Substitutions in a nanobody against Bacillus thuringiensis thioredoxin

Target thioredoxin: MKVIKFFQKPCVPCNMLEDMLNGLGVKPDESYNVKEEDGMEKAGEFGVIKTPMLILLDDNGKEVQRYQGVGQTKVREILTKRGLI

Starting nanobody (VHH): QVQLQESGGGLVQAGGSLRLSCAASGGISKFGVMAWFRQAPGKAREFAAGIFILVDRTDYEDSVKGRFTISRDNAKNTMYLQMNSLKPEDTAVYYCAAVEKFSLKRYRRPEYYDYWGKGTQVTVSS

Co-folded model of the target and the binder:
């Protein structure tokens, strides 16, 4: 499984998510700044229209779950399913 | 139910300016891309300007670049097209369009948009 994060700068909720992940001592498997060309292409590929976004993929790259926001319960649920916590 | 409604069209002399508005009844923040298309008499509907809602990134058809400016106001649920230095060849029905997802390769094609307004006539006299 993989966890992908989409973010942009400036973005207060994106900073809150980053702080939460740092406090847990974990990093997503991939992280994309949607203000950069490669991040914008990835956002288009995954249909990401809001940040911050976490997307959980299975081993075949199929989307299992996504969450837009900074809620601890949902973030921890995704991280647990990935095995990061 | 989403509805798009254009306004601001009319008759203007060459060199003049108009601002088109597109009001979205369900708001604009749910869209991935919004765009303006135009259709001159006897021609296909073609892309004029587009905006990626996520990051405010804009794109323009070459013949309008530098003269047209697309923008949005989320609080008013409205997208705008400021048209300056108008030419007779800008005469067309202008349509606003929207889609909830996007493709960086296909957003200039009308078939990728799910929501359309009824159009507003812009006529530029010589």
């Amino acid at each position: 499984m993989k966890v992908i994060k989409f973010f942009q700068k400036p973005c207060v909720p994106c900073n809150m998510l980053e702080d939460m992940l740092n406090g847990l001592g974990v990093k997503p498997d991939e992280s994309y700044n949607v203000k950069e060309e490669d991040g914008m292409e990835k956002a288009g590929e995954f249909g990401v229209i809001k940040t911050p976004m976490l997307i959980l993929l299975d081993d075949n790259g199929k989307e299992v779950q996504r969450y837009q926001g900074v809620g601890q319960t949902k973030v921890r649920e995704i991280l647990t399913k990935r095995g990061l916590i | 139910q989403v509805q798009l409604q254009e306004s601001g069209g009319g008759l203007v002399q060459a060199g003049g300016s108009l601002r088109l508005s597109c009001a979205a009844s369900g708001g604009i923040s749910k869209f991935g891309v919004m765009a303006w298309f135009r259709q001159a008499p006897g021609k296909a509907r073609e892309f004029a300007a587009g905006i990626f809602i996520l990051v405010d990134r804009t794109d323009y058809e070459d013949s309008v670049k530098g003269r047209f400016t697309i923008s949005r106001d989320n609080a008013k649920n409205t997208m705008y097209l400021q048209m300056n230095s108008l030419k007779p060849e800008d005469t067309a029905v202008y349509y606003c369009a929207a889609v909830e997802k996007f493709s960086l390769k296909r957003y200039r094609r009308p078939e990728y948009y799910d929501y359309w307004g009824k159009g507003t006539q812009v006529t530029v006299s010589s």

The site spanned a target helix carrying Glu37, Met40, Glu41 and Gly44, and the flanking loops with Val34, Lys35, Ile49 and Lys50. From the binder's CDR2, Leu54 and Val55 lay against those loops, Phe52 and Val55 met target Met40, and Arg57 formed a salt bridge with target Glu37. From CDR3, Phe102 and Leu104 covered the helix.

All structures and binding effects described here were predicted by computation, and none was measured. Numbering is sequential along each chain and follows no antibody scheme. Every substitution was made in the binder, on the best design so far, called the parent.

1. L54I/E100R left the calculated outcome about unchanged, and the parent was kept. Like leucine, binder Ile54 lay against target Val34, Ile49 and Lys50, and it added Val48, Thr51 and a hydrogen bond from its backbone to Gln8. Binder residue 100 only grazed target Ile49 with either charge. The extra contacts brought no net benefit, although opposing effects of the two substitutions could not be excluded.

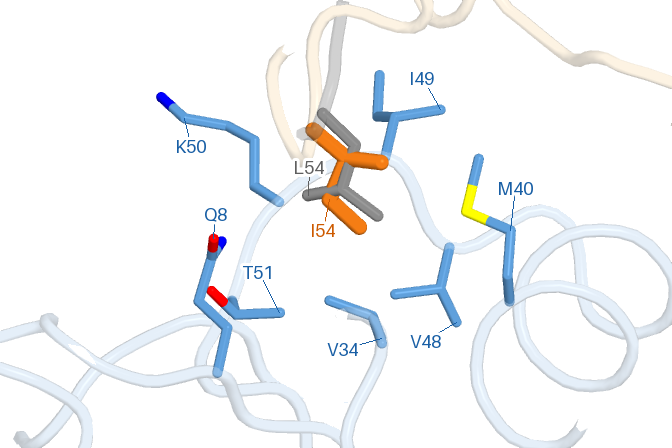
L54I, with the old side chain gray, the new one orange, and target residues including Gln8, Val34 and Ile49 blue. These views use one predicted model apiece and draw its polar contacts as dashes; the description keeps to bonds found in a majority of the models.

2. E100V was favored by the calculation and became the parent. Binder Glu100 had skimmed target Ile49, and Val100 did no more with Gly47. Elsewhere, binder Leu54 gained target Val48 and Thr51, and binder Arg57 gained target Met40, while binder Phe102 left target Ala43. The benefit was probably indirect, with an uncharged residue at the rim letting the loops settle differently.

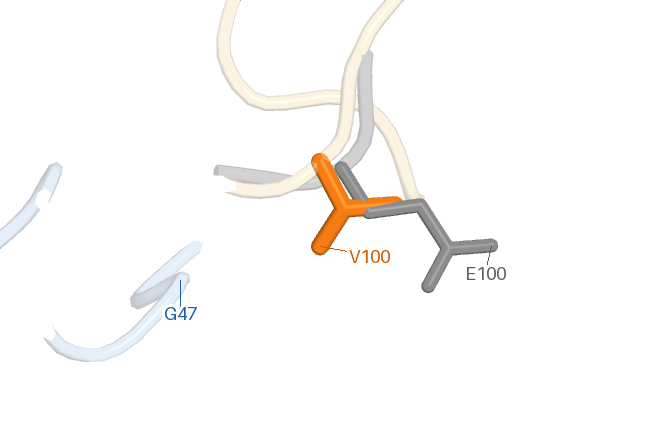
E100V near target Gly47, with the old binder superposed on the new pose.

3. S29F/F31I was disfavored. Both CDR1 positions stayed at the fringe of target Ile49, so the aromatic ring at 29 found no new surface to cover. Binder Leu54 lost target Thr51, and binder Arg57 lost target Met40. This suggested a disturbance passed from CDR1 to CDR2, attributable to neither substitution alone.

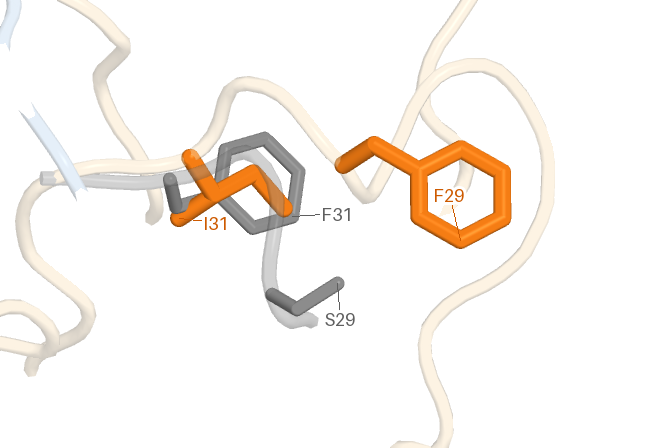
S29F/F31I, with the old binder superposed on the new pose and no target residue near enough to draw.

4. L54F/K101W was strongly disfavored, and the mutant could not be placed reliably on the target. Binder Leu54 had fitted among target Val34 and residues 48 to 51, while binder Lys101 had brushed target residues 44 to 47. Either bulky ring might have crowded its surroundings, but the pair did not reveal which.

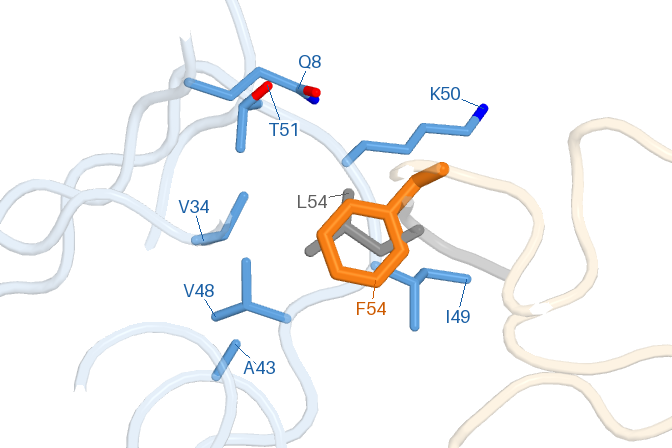
L54F among target residues including Gln8, Val34, Val48, Ile49 and Thr51.

5. With S29T/S103N, the calculation favored the parent. Binder Ser103 had hydrogen bonded to target Glu41, whereas Asn103 held no lasting contact, and Thr29 remained peripheral. The backbone hydrogen bonds from binder Phe102 and Leu104 to target Gly44 and Glu41 also disappeared, despite some new packing nearby. The longer amide may have unsettled this stretch of CDR3, though it was not tested alone.

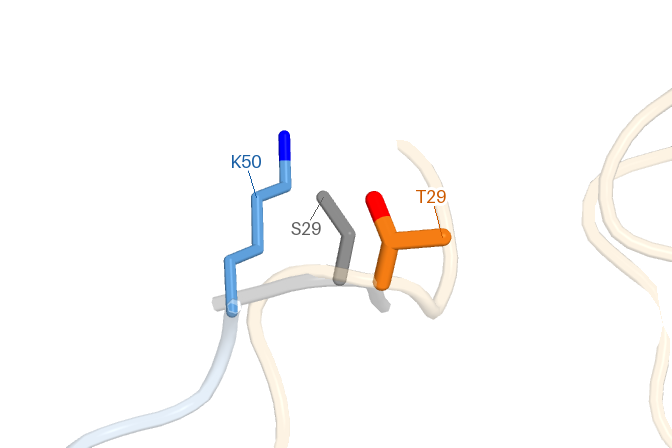
S29T beside target Lys50.

6. K101S was disfavored by the calculation. Binder Lys101 had only light contact with target residues 44 to 47, and serine kept none steadily. Its neighbor Phe102 gained packing against target Ala43 and Ile49 but lost its backbone hydrogen bond with Gly44. A long side chain at 101 seemed to help position CDR3, even with little contact of its own.

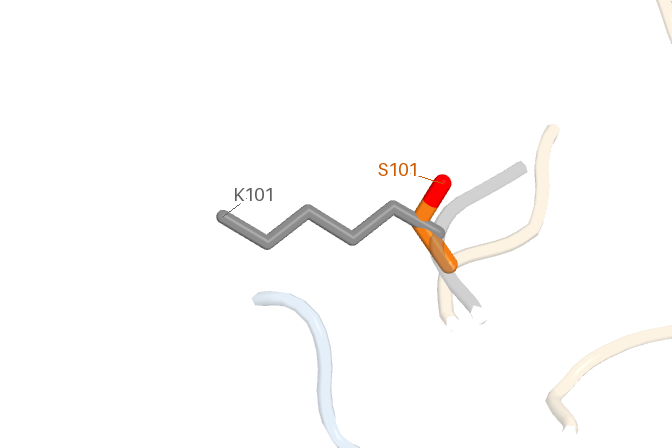
K101S, with the old binder overlaid on the new pose and no target residue within drawing range.

7. S29M/V100Q was neither favored nor disfavored to any clear degree, so Val100 stayed. Binder residues 29 and 100 still just reached target Ile49 and Gly47, respectively. The apparent tolerance of glutamine suggested that the earlier gain at 100 owed more to having a neutral residue than to valine's particular shape.

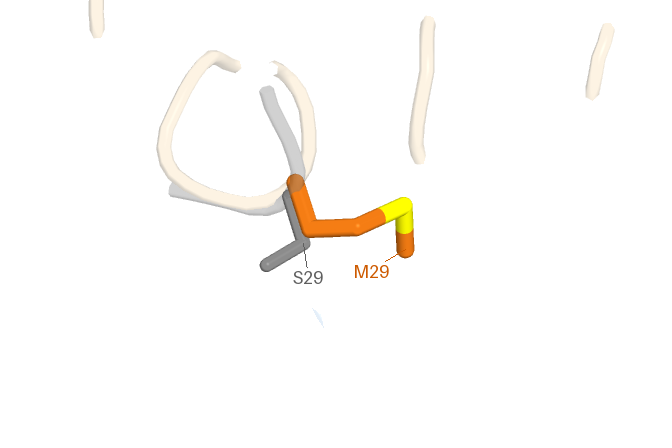
S29M, with no target residue close enough to be shown.

8. F102T was heavily disfavored and gave no dependable binding pose. Binder Phe102 had rested on target Gly44, with a hydrogen bond joining their backbones. Glycine leaves an open patch on a helix that a flat ring can cover, and the small, polar threonine probably could not fill that role.

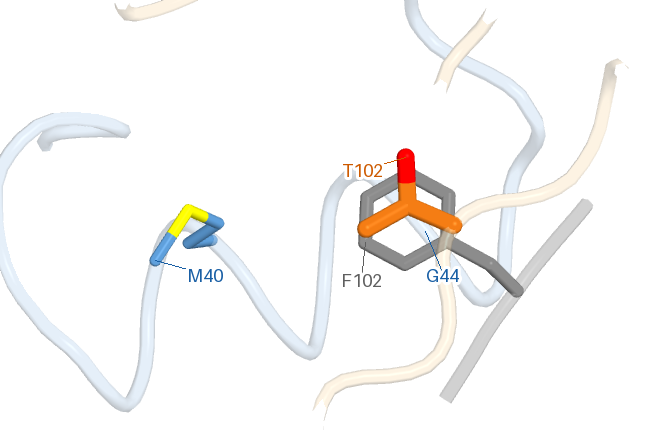
F102T against target Met40 and Gly44.

9. For S103T, the calculation again favored the parent. Binder Thr103 retained the hydrogen bond to target Glu41, and the only loss was between binder Leu54 and target Thr51. The contacts did little to explain the result, but a hydroxyl at 103 was evidently not sufficient.

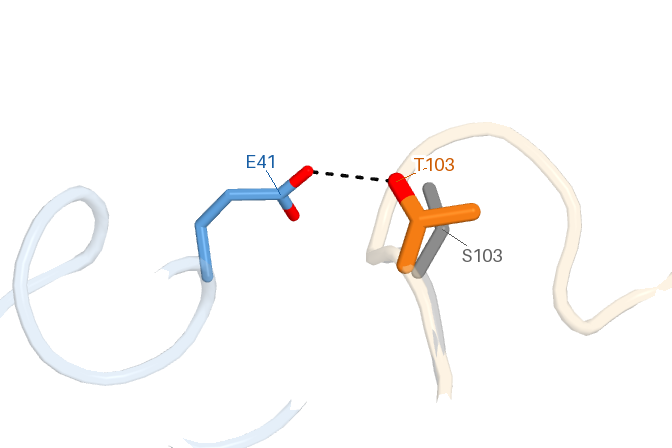
S103T next to target Glu41.

10. S103T/L104T was also disfavored. Binder Thr104 still touched target Met40 and Glu41 and hydrogen bonded to the latter, but binder Thr103 now had no stable partner. CDR2 also lost packing at Leu54 and Arg57. Because S103T was unfavorable alone, the cost of L104T was unclear, and it offered no rescue.

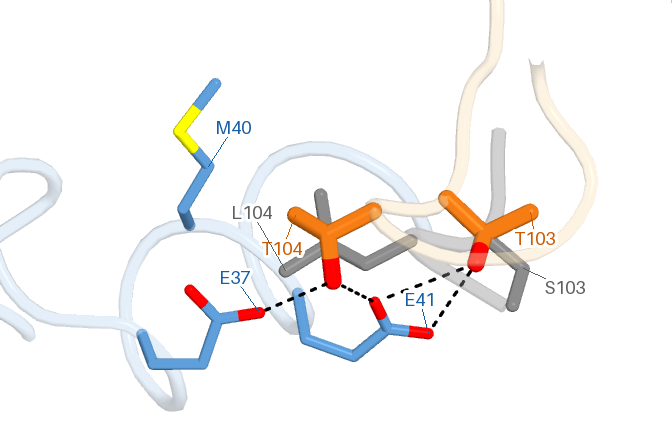
S103T/L104T along target Glu37, Met40 and Glu41.

11. V55D was disfavored relative to the parent. Binder Val55 had nestled against target Val34, Lys35 and Met40, whereas aspartate scarcely reached Met40 and formed no salt bridge with Lys35. The bridge between binder Arg57 and target Glu37 broke as well. Despite the nearby lysine, this spot appeared to call for nonpolar packing.

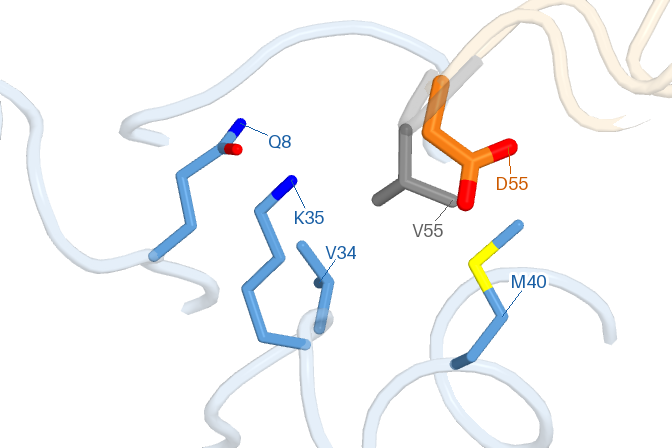
V55D with target Gln8, Val34, Lys35 and Met40.

12. The substitution L104N was disfavored by a wide margin. Binder Asn104 kept contact with target Met40 and the backbone hydrogen bond to Glu41, but no longer packed against Glu41. Binder Arg57 lost both target Glu37 and Met40. Leucine's nonpolar bulk plausibly covered this face of the helix and supported the arginine's position.

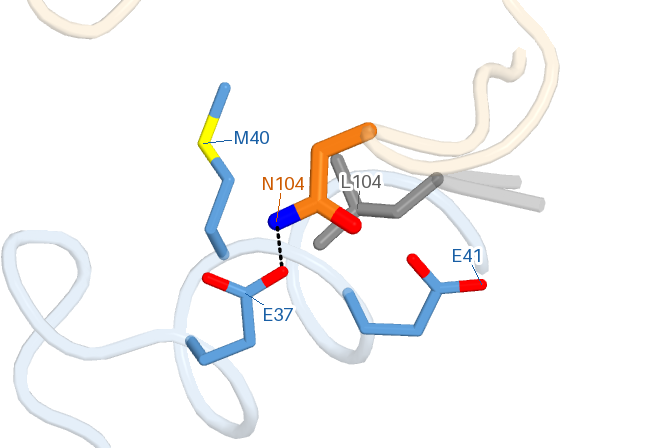
L104N facing target Glu37, Met40 and Glu41.

13. S29K/F102D was strongly disfavored by the calculation, which found no trustworthy arrangement of the complex. Binder Ser29 had been marginal, while Phe102 had sat directly on target Gly44. Replacing that ring with a carboxylate beside an acidic helix was the likelier cause, in line with F102T, although a contribution from Lys29 remained possible.

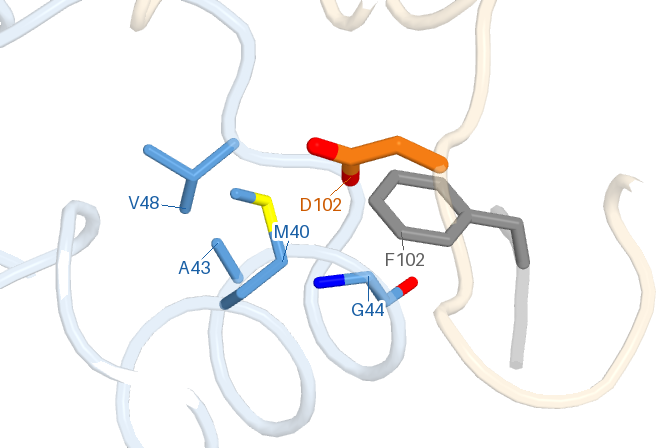
F102D near target Met40, Ala43, Gly44 and Val48.

14. R57H was sharply disfavored. Binder Arg57 had supplied both a salt bridge to target Glu37 and packing against Met40, and histidine maintained neither. Binder Leu54 also slipped from target Val48 and Thr51. Shorter and mostly neutral, histidine presumably lacked both the reach and the charge for this position.

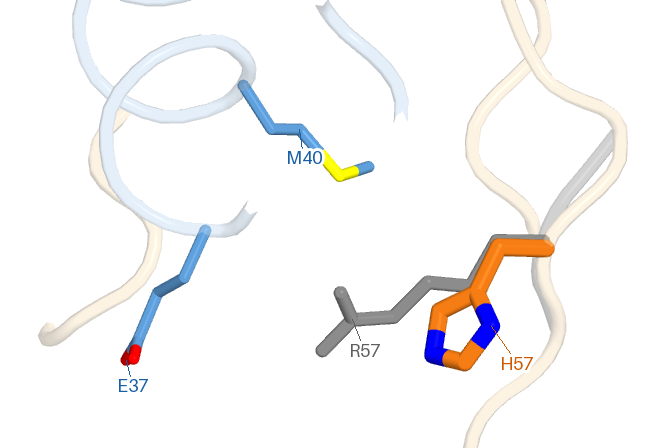
R57H opposite target Glu37 and Met40.

15. K101R/Y112K was favored, and both substitutions joined Val100 in the parent. Where lysine had made only glancing contact, binder Arg101 hydrogen bonded to the backbone of target Glu45 and lay against Phe46, despite the like charge of target Arg66 nearby. Binder residue 112 had no persistent contact before or after. Arginine's broad, hydrogen-donating guanidinium group offered the simpler explanation, but its effect was not isolated.

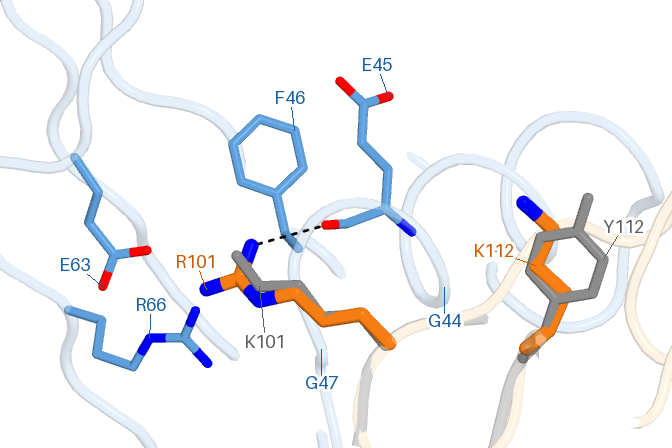
K101R/Y112K with target residues including Glu45, Phe46, Glu63 and Arg66.

16. With K30S/R106T, the calculation favored the mutant, which became the parent. Binder residue 30 still only brushed target Ile49, and binder residue 106 had no steady contact in either form, so the contacts did not explain the gain. Removing two flexible, positively charged side chains might have altered loop behavior or overall electrostatics.

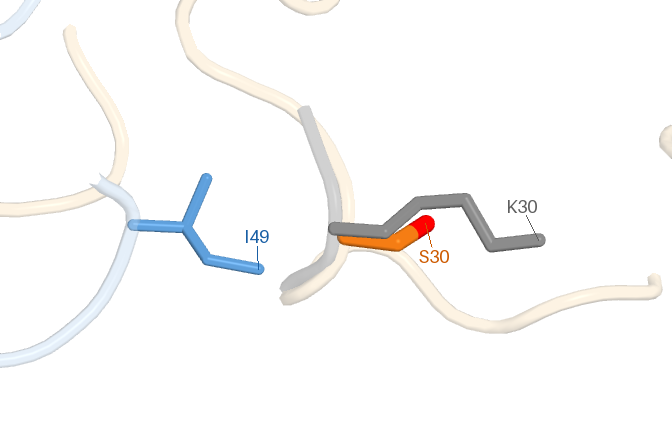
K30S near target Ile49.

17. V55I/F102L was strongly disfavored, leaving no reliable pose to inspect. Both substitutions preserved hydrophobicity but changed shape, at binder Val55 against target Val34, Lys35 and Met40, and at binder Phe102 over target Gly44. Loss of the ring fitted the earlier results at 102, although crowding by isoleucine could also have contributed.

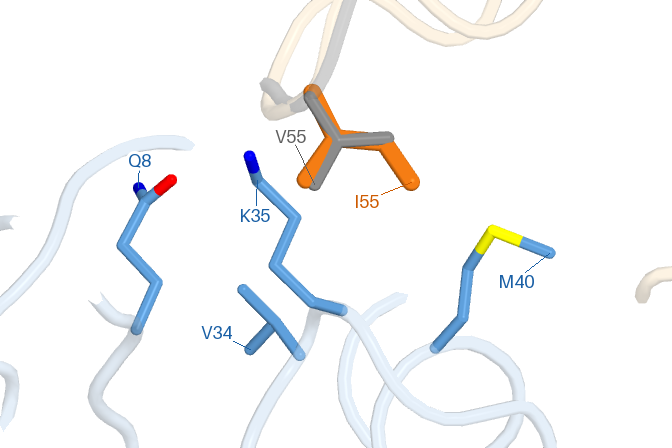
V55I among target Gln8, Val34, Lys35 and Met40.

18. S30L/F31I was disfavored by the calculation. Both binder positions remained at the edge of target Ile49, while binder Leu54 lost target Val48 and binder Phe102 gained target Met40. Both mutants containing F31I had now fared worse, hinting that Phe31 supported the binder's own loops, though each carried a second substitution.

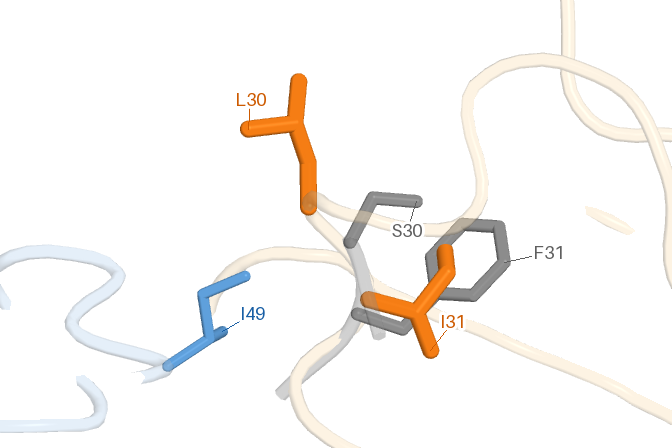
S30L/F31I beside target Ile49.

19. R57Y was disfavored, and the parent stood. Binder Tyr57 preserved packing against target Met40 but could not form the salt bridge with Glu37, and binder Val55 lost its own contact with target Met40. The penalty was smaller than that of R57H on an earlier parent, consistent with both packing and charge contributing at 57.

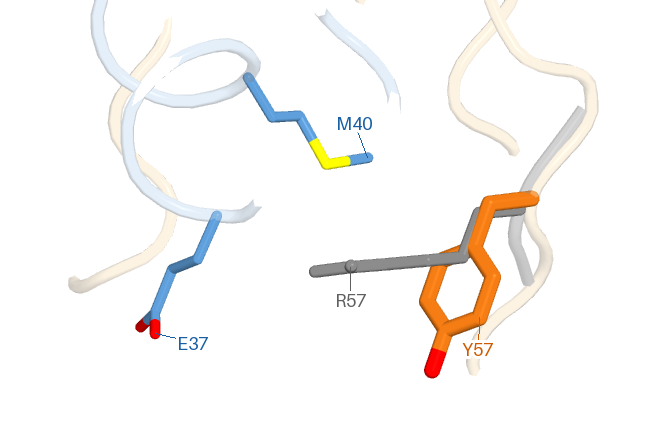
R57Y with target Glu37 and Met40.

The best design overall was mutant 16, carrying K30S/E100V/K101R/R106T/Y112K. The calculation favored it strongly over the starting nanobody and predicted its interface with confidence.

Final nanobody: QVQLQESGGGLVQAGGSLRLSCAASGGISSFGVMAWFRQAPGKAREFAAGIFILVDRTDYEDSVKGRFTISRDNAKNTMYLQMNSLKPEDTAVYYCAAVVRFSLKTYRRPEKYDYWGKGTQVTVSS

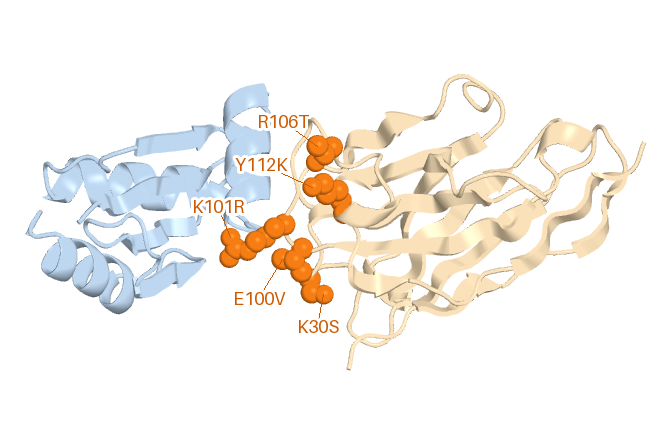
The final complex, with the target pale blue, the binder pale orange, and side chains that differ from the start as orange spheres.

Against this target, the predictions favored nonpolar cover around Met40 and the adjoining loops, combined with polar bonds to the acidic helix. In the binder's CDR2, that meant an aliphatic residue at 54 (leucine, or possibly isoleucine), valine at 55, and arginine at 57 to reach target Glu37. Binder Phe52 also touched target Met40 but was never varied. In CDR3, it meant a long side chain at 101, apparently best as arginine, phenylalanine at 102 over target Gly44, and serine at 103 and leucine at 104 against target Glu41.

The predictions disfavored every mutant that replaced binder Phe102 or Arg57, put a polar residue at 55 or 104, or enlarged Ser103. Paired aromatics at 54 and 101, and mutants lacking binder Phe31, were also disfavored. The predicted gains came from leaving the central contacts intact and adjusting the binder's periphery, with a neutral residue at 100, arginine at 101 alongside Y112K, and small neutral residues at 30 and 106 together.